# Nanobody side chains at the surface of topoisomerase II

The target was topoisomerase II from Endozoicomonadaceae, possibly a single domain of it.

Target sequence: MNKATFSISLSSQQVLQYYQGKKNRVQVNAREGFSMSIPYDILLKYVTREGVHGTFEISYGSDGKLGELRKIG

Starting nanobody (VHH): EVQLVESGGGLVKPGGSLRLSCAASGFTLRDGVNFWFRQAPGKEREFVSAIDIYGVTFYADSVKGRFTISRDNAKNSLYLQMNSLRAEDTAVYYCVTKELRGITLTTYWGQGTLVTVSS

Predicted structure:
Amino acid sequence: MNKATFSISLSSQQVLQYYQGKKNRVQVNAREGFSMSIPYDILLKYVTREGVHGTFEISYGSDGKLGELRKIG
Amino acid sequence: EVQLVESGGGLVKPGGSLRLSCAASGFTLRDGVNFWFRQAPGKEREFVSAIDIYGVTFYADSVKGRFTISRDNAKNSLYLQMNSLRAEDTAVYYCVTKELRGITLTTYWGQGTLVTVSS
Repeated sequence: MNKATFSISLSSQQVLQYYQGKKNRVQVNAREGFSMSIPYDILLKYVTREGVHGTFEISYGSDGKLGELRKIG
Repeated sequence: EVQLVESGGGLVKPGGSLRLSCAASGFTLRDGVNFWFRQAPGKEREFVSAIDIYGVTFYADSVKGRFTISRDNAKNSLYLQMNSLRAEDTAVYYCVTKELRGITLTTYWGQGTLVTVSS
């Protein structure tokens, strides 16, 4: 399993755009030196009144299938 | 078995009020983000309101100040209080929940309840 580490900072106004269906993916730059597009909905349990803010680690297979997501900072 | 069952739709005059209810069974509403969507004849489905697991509420600009979403966790029910109704609010209203377990997303849709605003 491969891992990617990235930071997210979405304001509550940006979160609303996802709820409105205007967006469904978040573009992130992994610390490992590549970019990836992740579904916004995997962040749902990390949403607060300030939006989504934090550093996350996600696992993924060689086929690109996403595994576990966790907040590390 | 998961179900979302809407009720409270009907015919109302402009300026009137309605309260929509959505009873959930088979899962807990507060474990996900709960939505009201609506679809008017000939139009795409559109976002109306959301309430998240922490109780933070979101509204489309077209309904802000007139509609209030709420959730009763004890009754496992979602509500939409609609005041100052206008003809453009005529639509089928859907109760929707997005629930995330790990990275598995499940989206539940109710069958809808019709709201008609007509003079």

The site comprised two helical stretches of the target, one bearing V15, L16 and Y19 and the other D41, I42, L44 and K45, along with a loop at V47 to R49 and a strand at G67 and E68. The nanobody met it with all three CDR loops and framework residue F47. Numbering is sequential along each chain and follows no antibody scheme. Every structure and binding outcome described here was computed, not measured.

## K98N

Predicted binding was weaker with K98N in CDR3. The lysine had formed a salt bridge with target D41, which neutral asparagine cannot do. The mutant could not be placed reliably on the target.

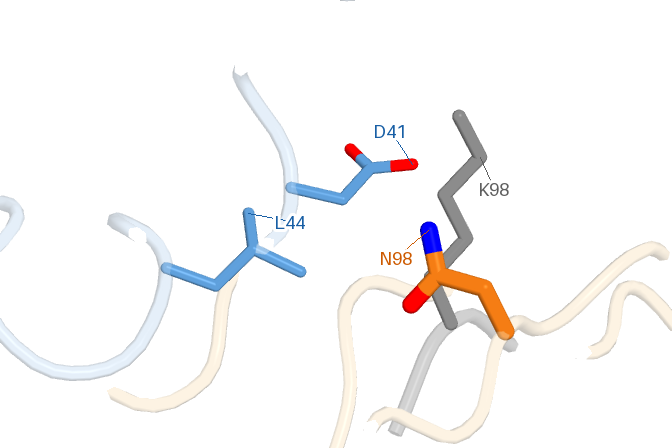
K98N near target D41 and L44, with the old side chain gray, the new one orange and target residues blue. Dashes in these pictures mark polar contacts in a single prediction; only those that persist from model to model count as bonds in the text.

## V33D

The CDR1 mutant V33D was predicted to bind worse. Valine had rested against target Y19 and L44, where burying a charge is probably costly. No dependable model of the complex emerged.

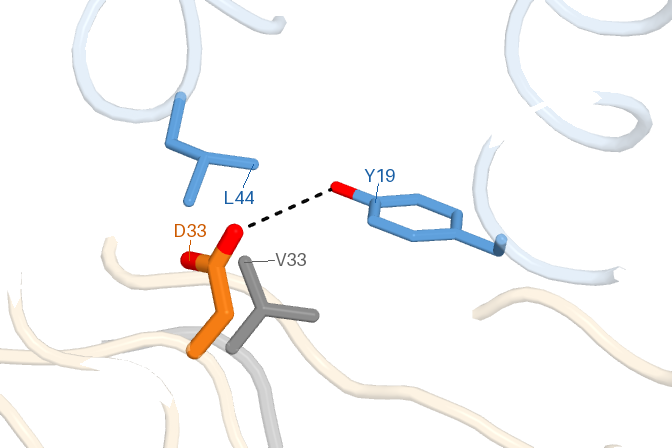
V33D beside target Y19 and L44.

## F58Y and T104I

Together, F58Y and T104I left predicted binding about the same and were not kept. In CDR2, tyrosine covered target V15, L16 and Y19 just as phenylalanine had. Neither side chain at binder position 104 touched the target consistently.

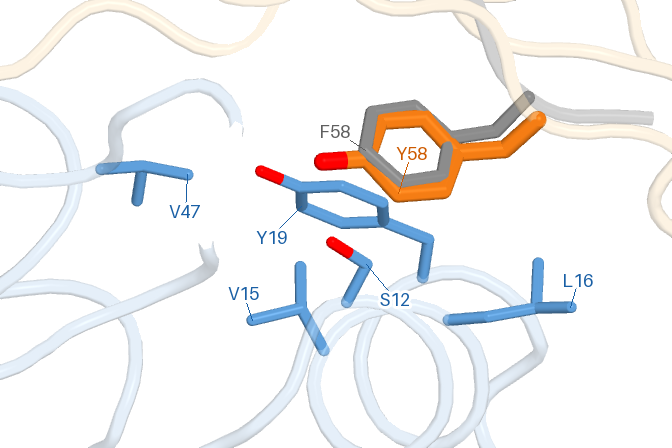
F58Y with target V15, L16 and Y19.

## V33K

With V33K, the modelled interaction got weaker, and the nanobody's placement was uncertain. Both charges had now fared worse than valine, suggesting that the patch at target Y19 and L44 prefers a nonpolar partner.

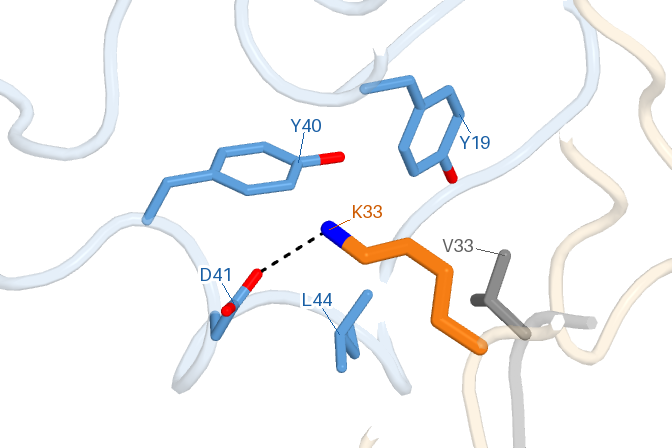
V33K among target Y19, Y40, D41 and L44.

## F58W

F58W was predicted to boost binding and gave the best design so far. Tryptophan kept contact with target V15 and Y19, gave up L16, and reached S12 and V47. Its larger ring system probably helped by spanning helix and loop.

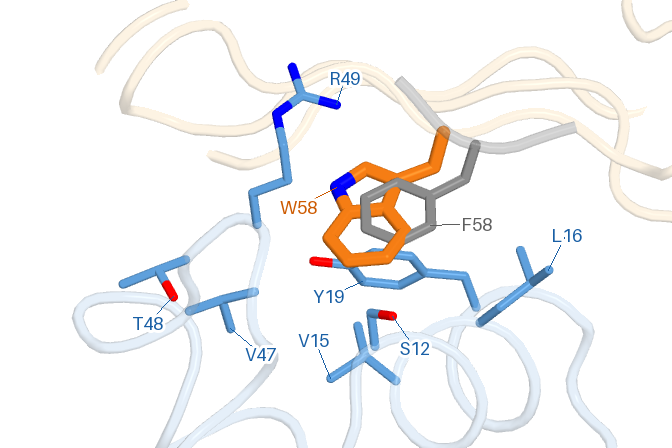
F58W with target S12, V15, L16, Y19 and V47.

## A50V and I103L

Predicted binding was stronger after adding A50V and I103L, and both were carried forward. In CDR2, valine packed against target Y19, which alanine had only grazed. In CDR3, leucine retained target L66, G67 and E68 and added target I42 and I58. Either change could have improved the nonpolar fit.

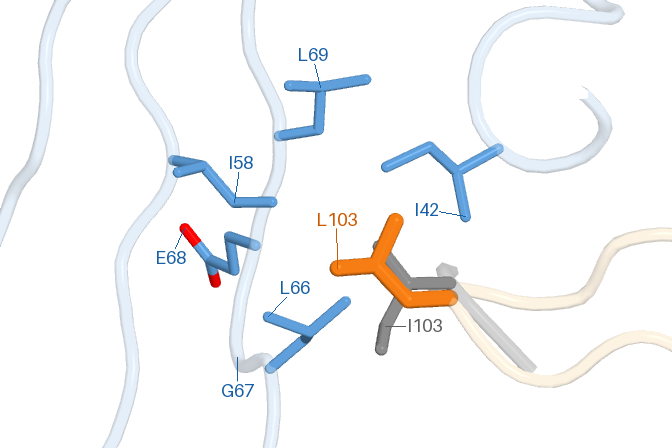
I103L with target I42, I58 and L66 to L69.

## F35L and V50W

The mutant combining F35L and V50W was predicted to bind far worse and had no reliable bound arrangement. Binder F35 and V50 had both touched target Y19. Tryptophan may have crowded that tyrosine while leucine removed an aromatic partner, but the effects could not be separated.

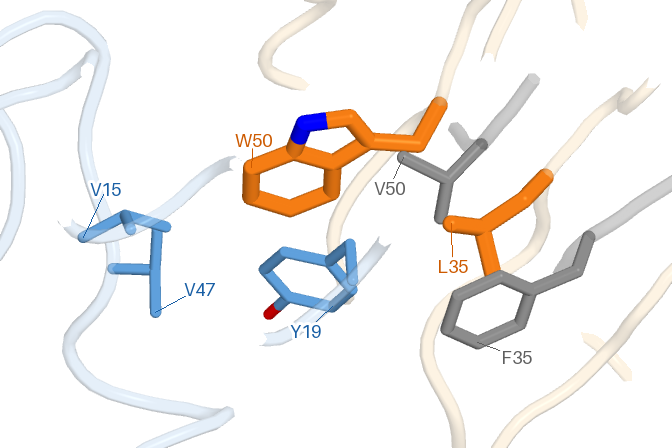
V50W and F35L around target V15, Y19 and V47.

## K98F

K98F made the modelled interaction much weaker, leaving the complex ill defined. Like asparagine, phenylalanine cannot pair with the charge of target D41. That both polar and nonpolar replacements lost ground pointed to the salt bridge as lysine's contribution.

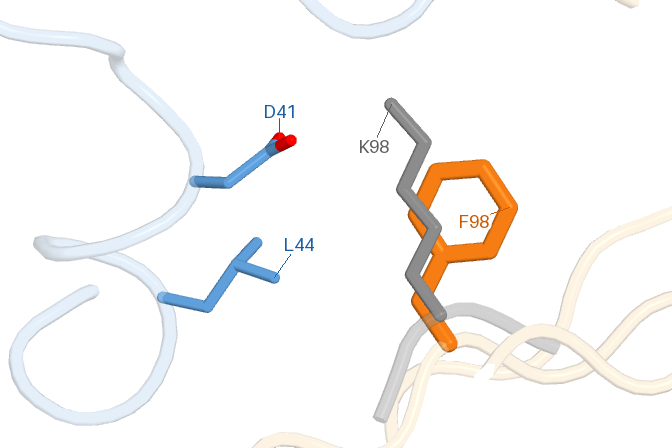
K98F near target D41 and L44.

## L100M

In CDR3, L100M was predicted to diminish binding. Both side chains lay against target I42, so the contacts did not explain the difference. Branched leucine may fit better than the more flexible methionine.

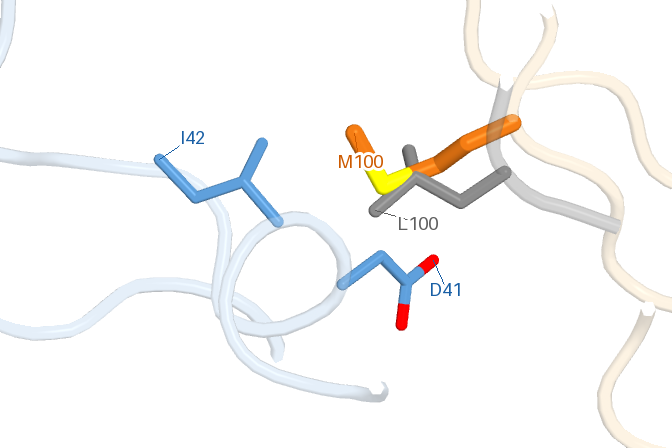
L100M beside target D41 and I42.

## L105R

Predicted binding was weaker with L105R in CDR3. Arginine kept leucine's contact with target D41 and added a hydrogen bond to its backbone. However, binder L100 shifted to target L44 and K45, and both it and binder L103 lost target I42, which may have outweighed the new bond.

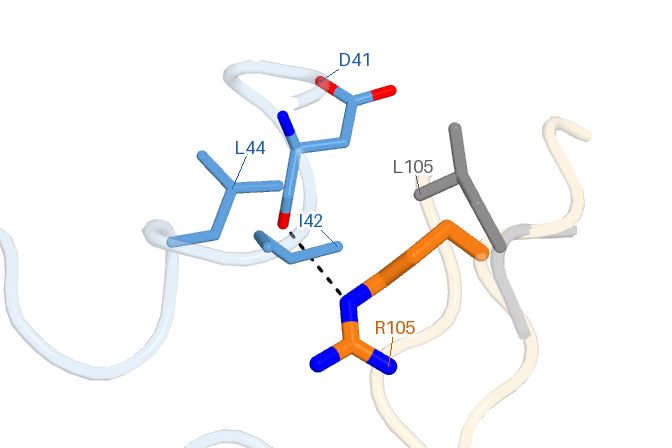
L105R with target D41, I42 and L44.

## D52N

The modelled interaction got stronger with D52N in CDR2, and this mutant became the best design so far. Aspartate had hardly reached target V47, whereas asparagine hydrogen-bonded to its backbone, plausibly because an amide can donate a hydrogen bond and a carboxylate cannot. Binder W58 also gained hydrogen bonds to the backbone and side chain of target S12.

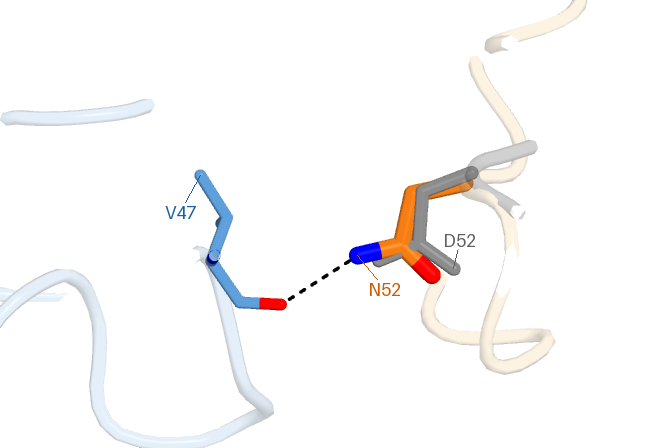
D52N next to target V47.

## L100Y

The L100Y mutant was predicted to bind worse. Tyrosine traded leucine's packing against target I42 for a hydrogen bond to the backbone of target D41. Binder L105 gained target L44, but binder L103 lost target I42 and L66. Again, a new bond apparently did not repay disturbed packing.

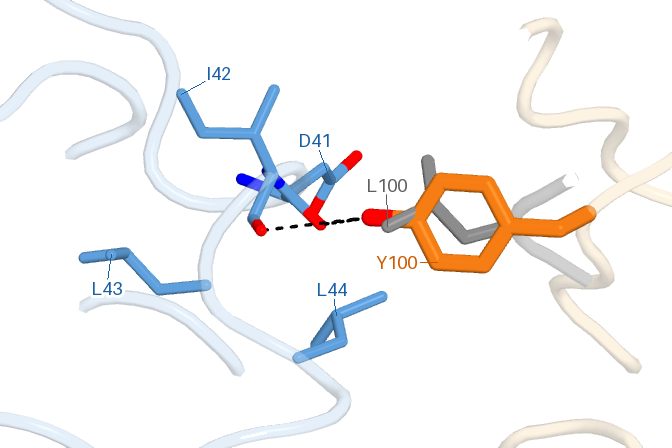
L100Y alongside target D41 to L44.

## I53T and L100D

Predicted binding was far weaker when I53T and L100D were combined. In CDR2, threonine lost isoleucine's contact with target K45. Aspartate gave up target I42 and only brushed K45, while binder L103 lost target E68. Placing an acid near target D41 may have added repulsion, though neither change was tested alone.

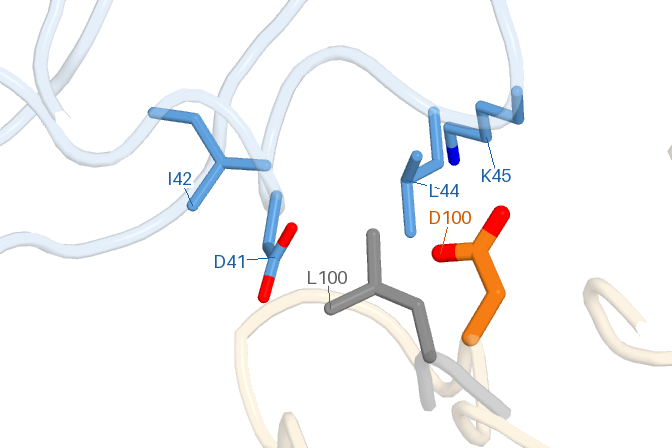
L100D with target D41, I42, L44 and K45.

## W58F and L103I

Restoring two starting residues through W58F and L103I was predicted to diminish binding. Phenylalanine still touched target S12 but lost the hydrogen bonds to it and the contact with L16. Isoleucine kept leucine's partners. Elsewhere, binder I53 lost target K45 and binder K98 gained target L44. The earlier result for F58W alone suggested that position 58 accounted for at least part of the decline.

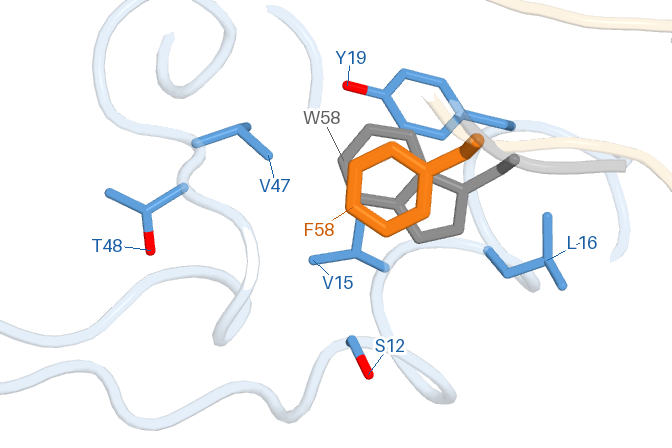
W58F with target S12, V15, L16, Y19 and V47.

## V50L and W58H

With V50L and W58H, the modelled interaction got far weaker, and no trustworthy pose was found. Both original residues had touched target Y19. Leucine may have been too bulky there, or histidine too small and polar to replace tryptophan.

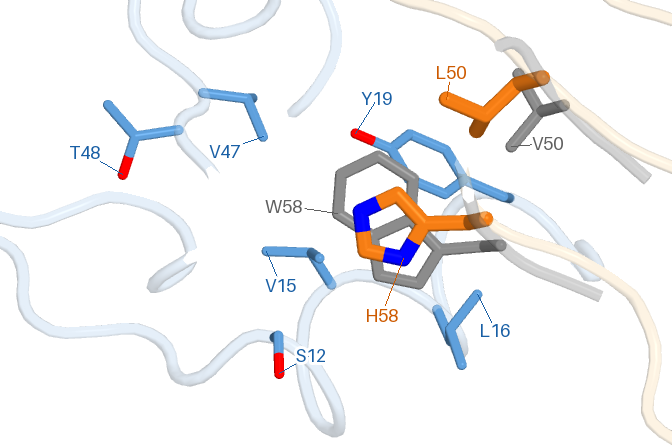
W58H and V50L near target S12, V15, Y19 and V47.

## W58Y and T104I

Pairing W58Y with T104I gave weaker predicted binding. Tyrosine hydrogen-bonded to the backbone of target T48 and G51 instead of to S12, and no longer touched L16. Target K45 lost its contact with binder I53 and its backbone hydrogen bond with binder Y54. Position 104 still made no lasting contact, so the tyrosine was the likelier cause.

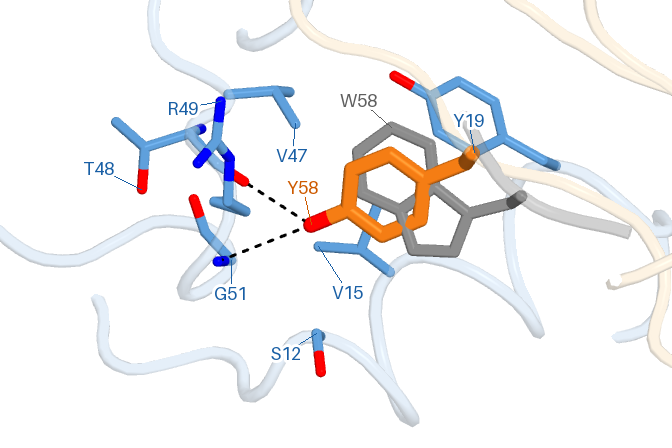
W58Y among target S12, Y19, T48 and G51.

## V33A and L103F

The mutant carrying V33A and L103F was predicted to bind worse. Alanine scarcely reached valine's partner, target L44. Phenylalanine kept target G67 and E68 but lost I42 and L66. Either loss of nonpolar packing could have been responsible.

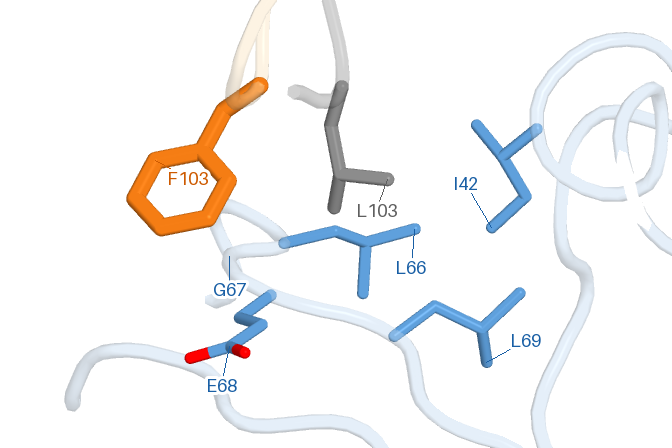
L103F with target I42 and L66 to L69.

## F35W

F35W in CDR1 weakened the modelled interaction. Tryptophan stayed against target Y19 and added a hydrogen bond to its backbone, so the contacts offered no explanation. The larger ring may have been harder to accommodate.

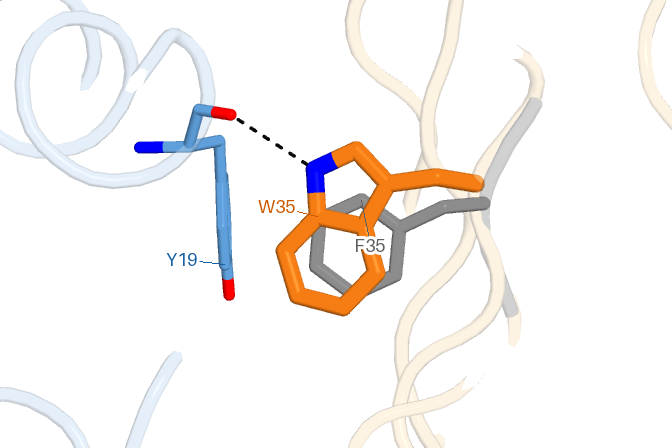
F35W beside target Y19.

## The final design and what this target wants

The best design overall carried A50V, D52N, F58W and I103L, and was predicted to bind far better than the start, with a confidently modelled interface.

Final sequence: EVQLVESGGGLVKPGGSLRLSCAASGFTLRDGVNFWFRQAPGKEREFVSVINIYGVTWYADSVKGRFTISRDNAKNSLYLQMNSLRAEDTAVYYCVTKELRGLTLTTYWGQGTLVTVSS

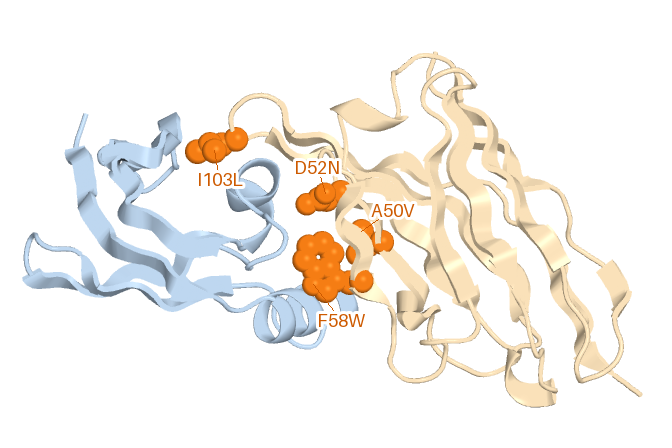
The final complex, with the target pale blue, the binder pale orange and side chains that differ from the start as orange spheres.

Around target Y19, the predictions favored a close-fitting nonpolar cluster of binder F35, F47, V50 and W58. Tryptophan was preferred at 58, where it reached both target S12 and V47, but mutants with larger residues at 35 or 50 fared worse. Near target I42 and L44, the favored binder residues were aliphatic: valine at 33 and leucine at 100, 103 and 105, with I53 against target K45. Support for V50, I53 and L103 came only from paired changes.

The favored polar residues had specific partners: lysine at 98 for target D41, and asparagine at 52 for the backbone of target V47. The predictions argued against removing that lysine, putting a charge at binder position 33, or giving up packing on target I42 for an extra hydrogen bond.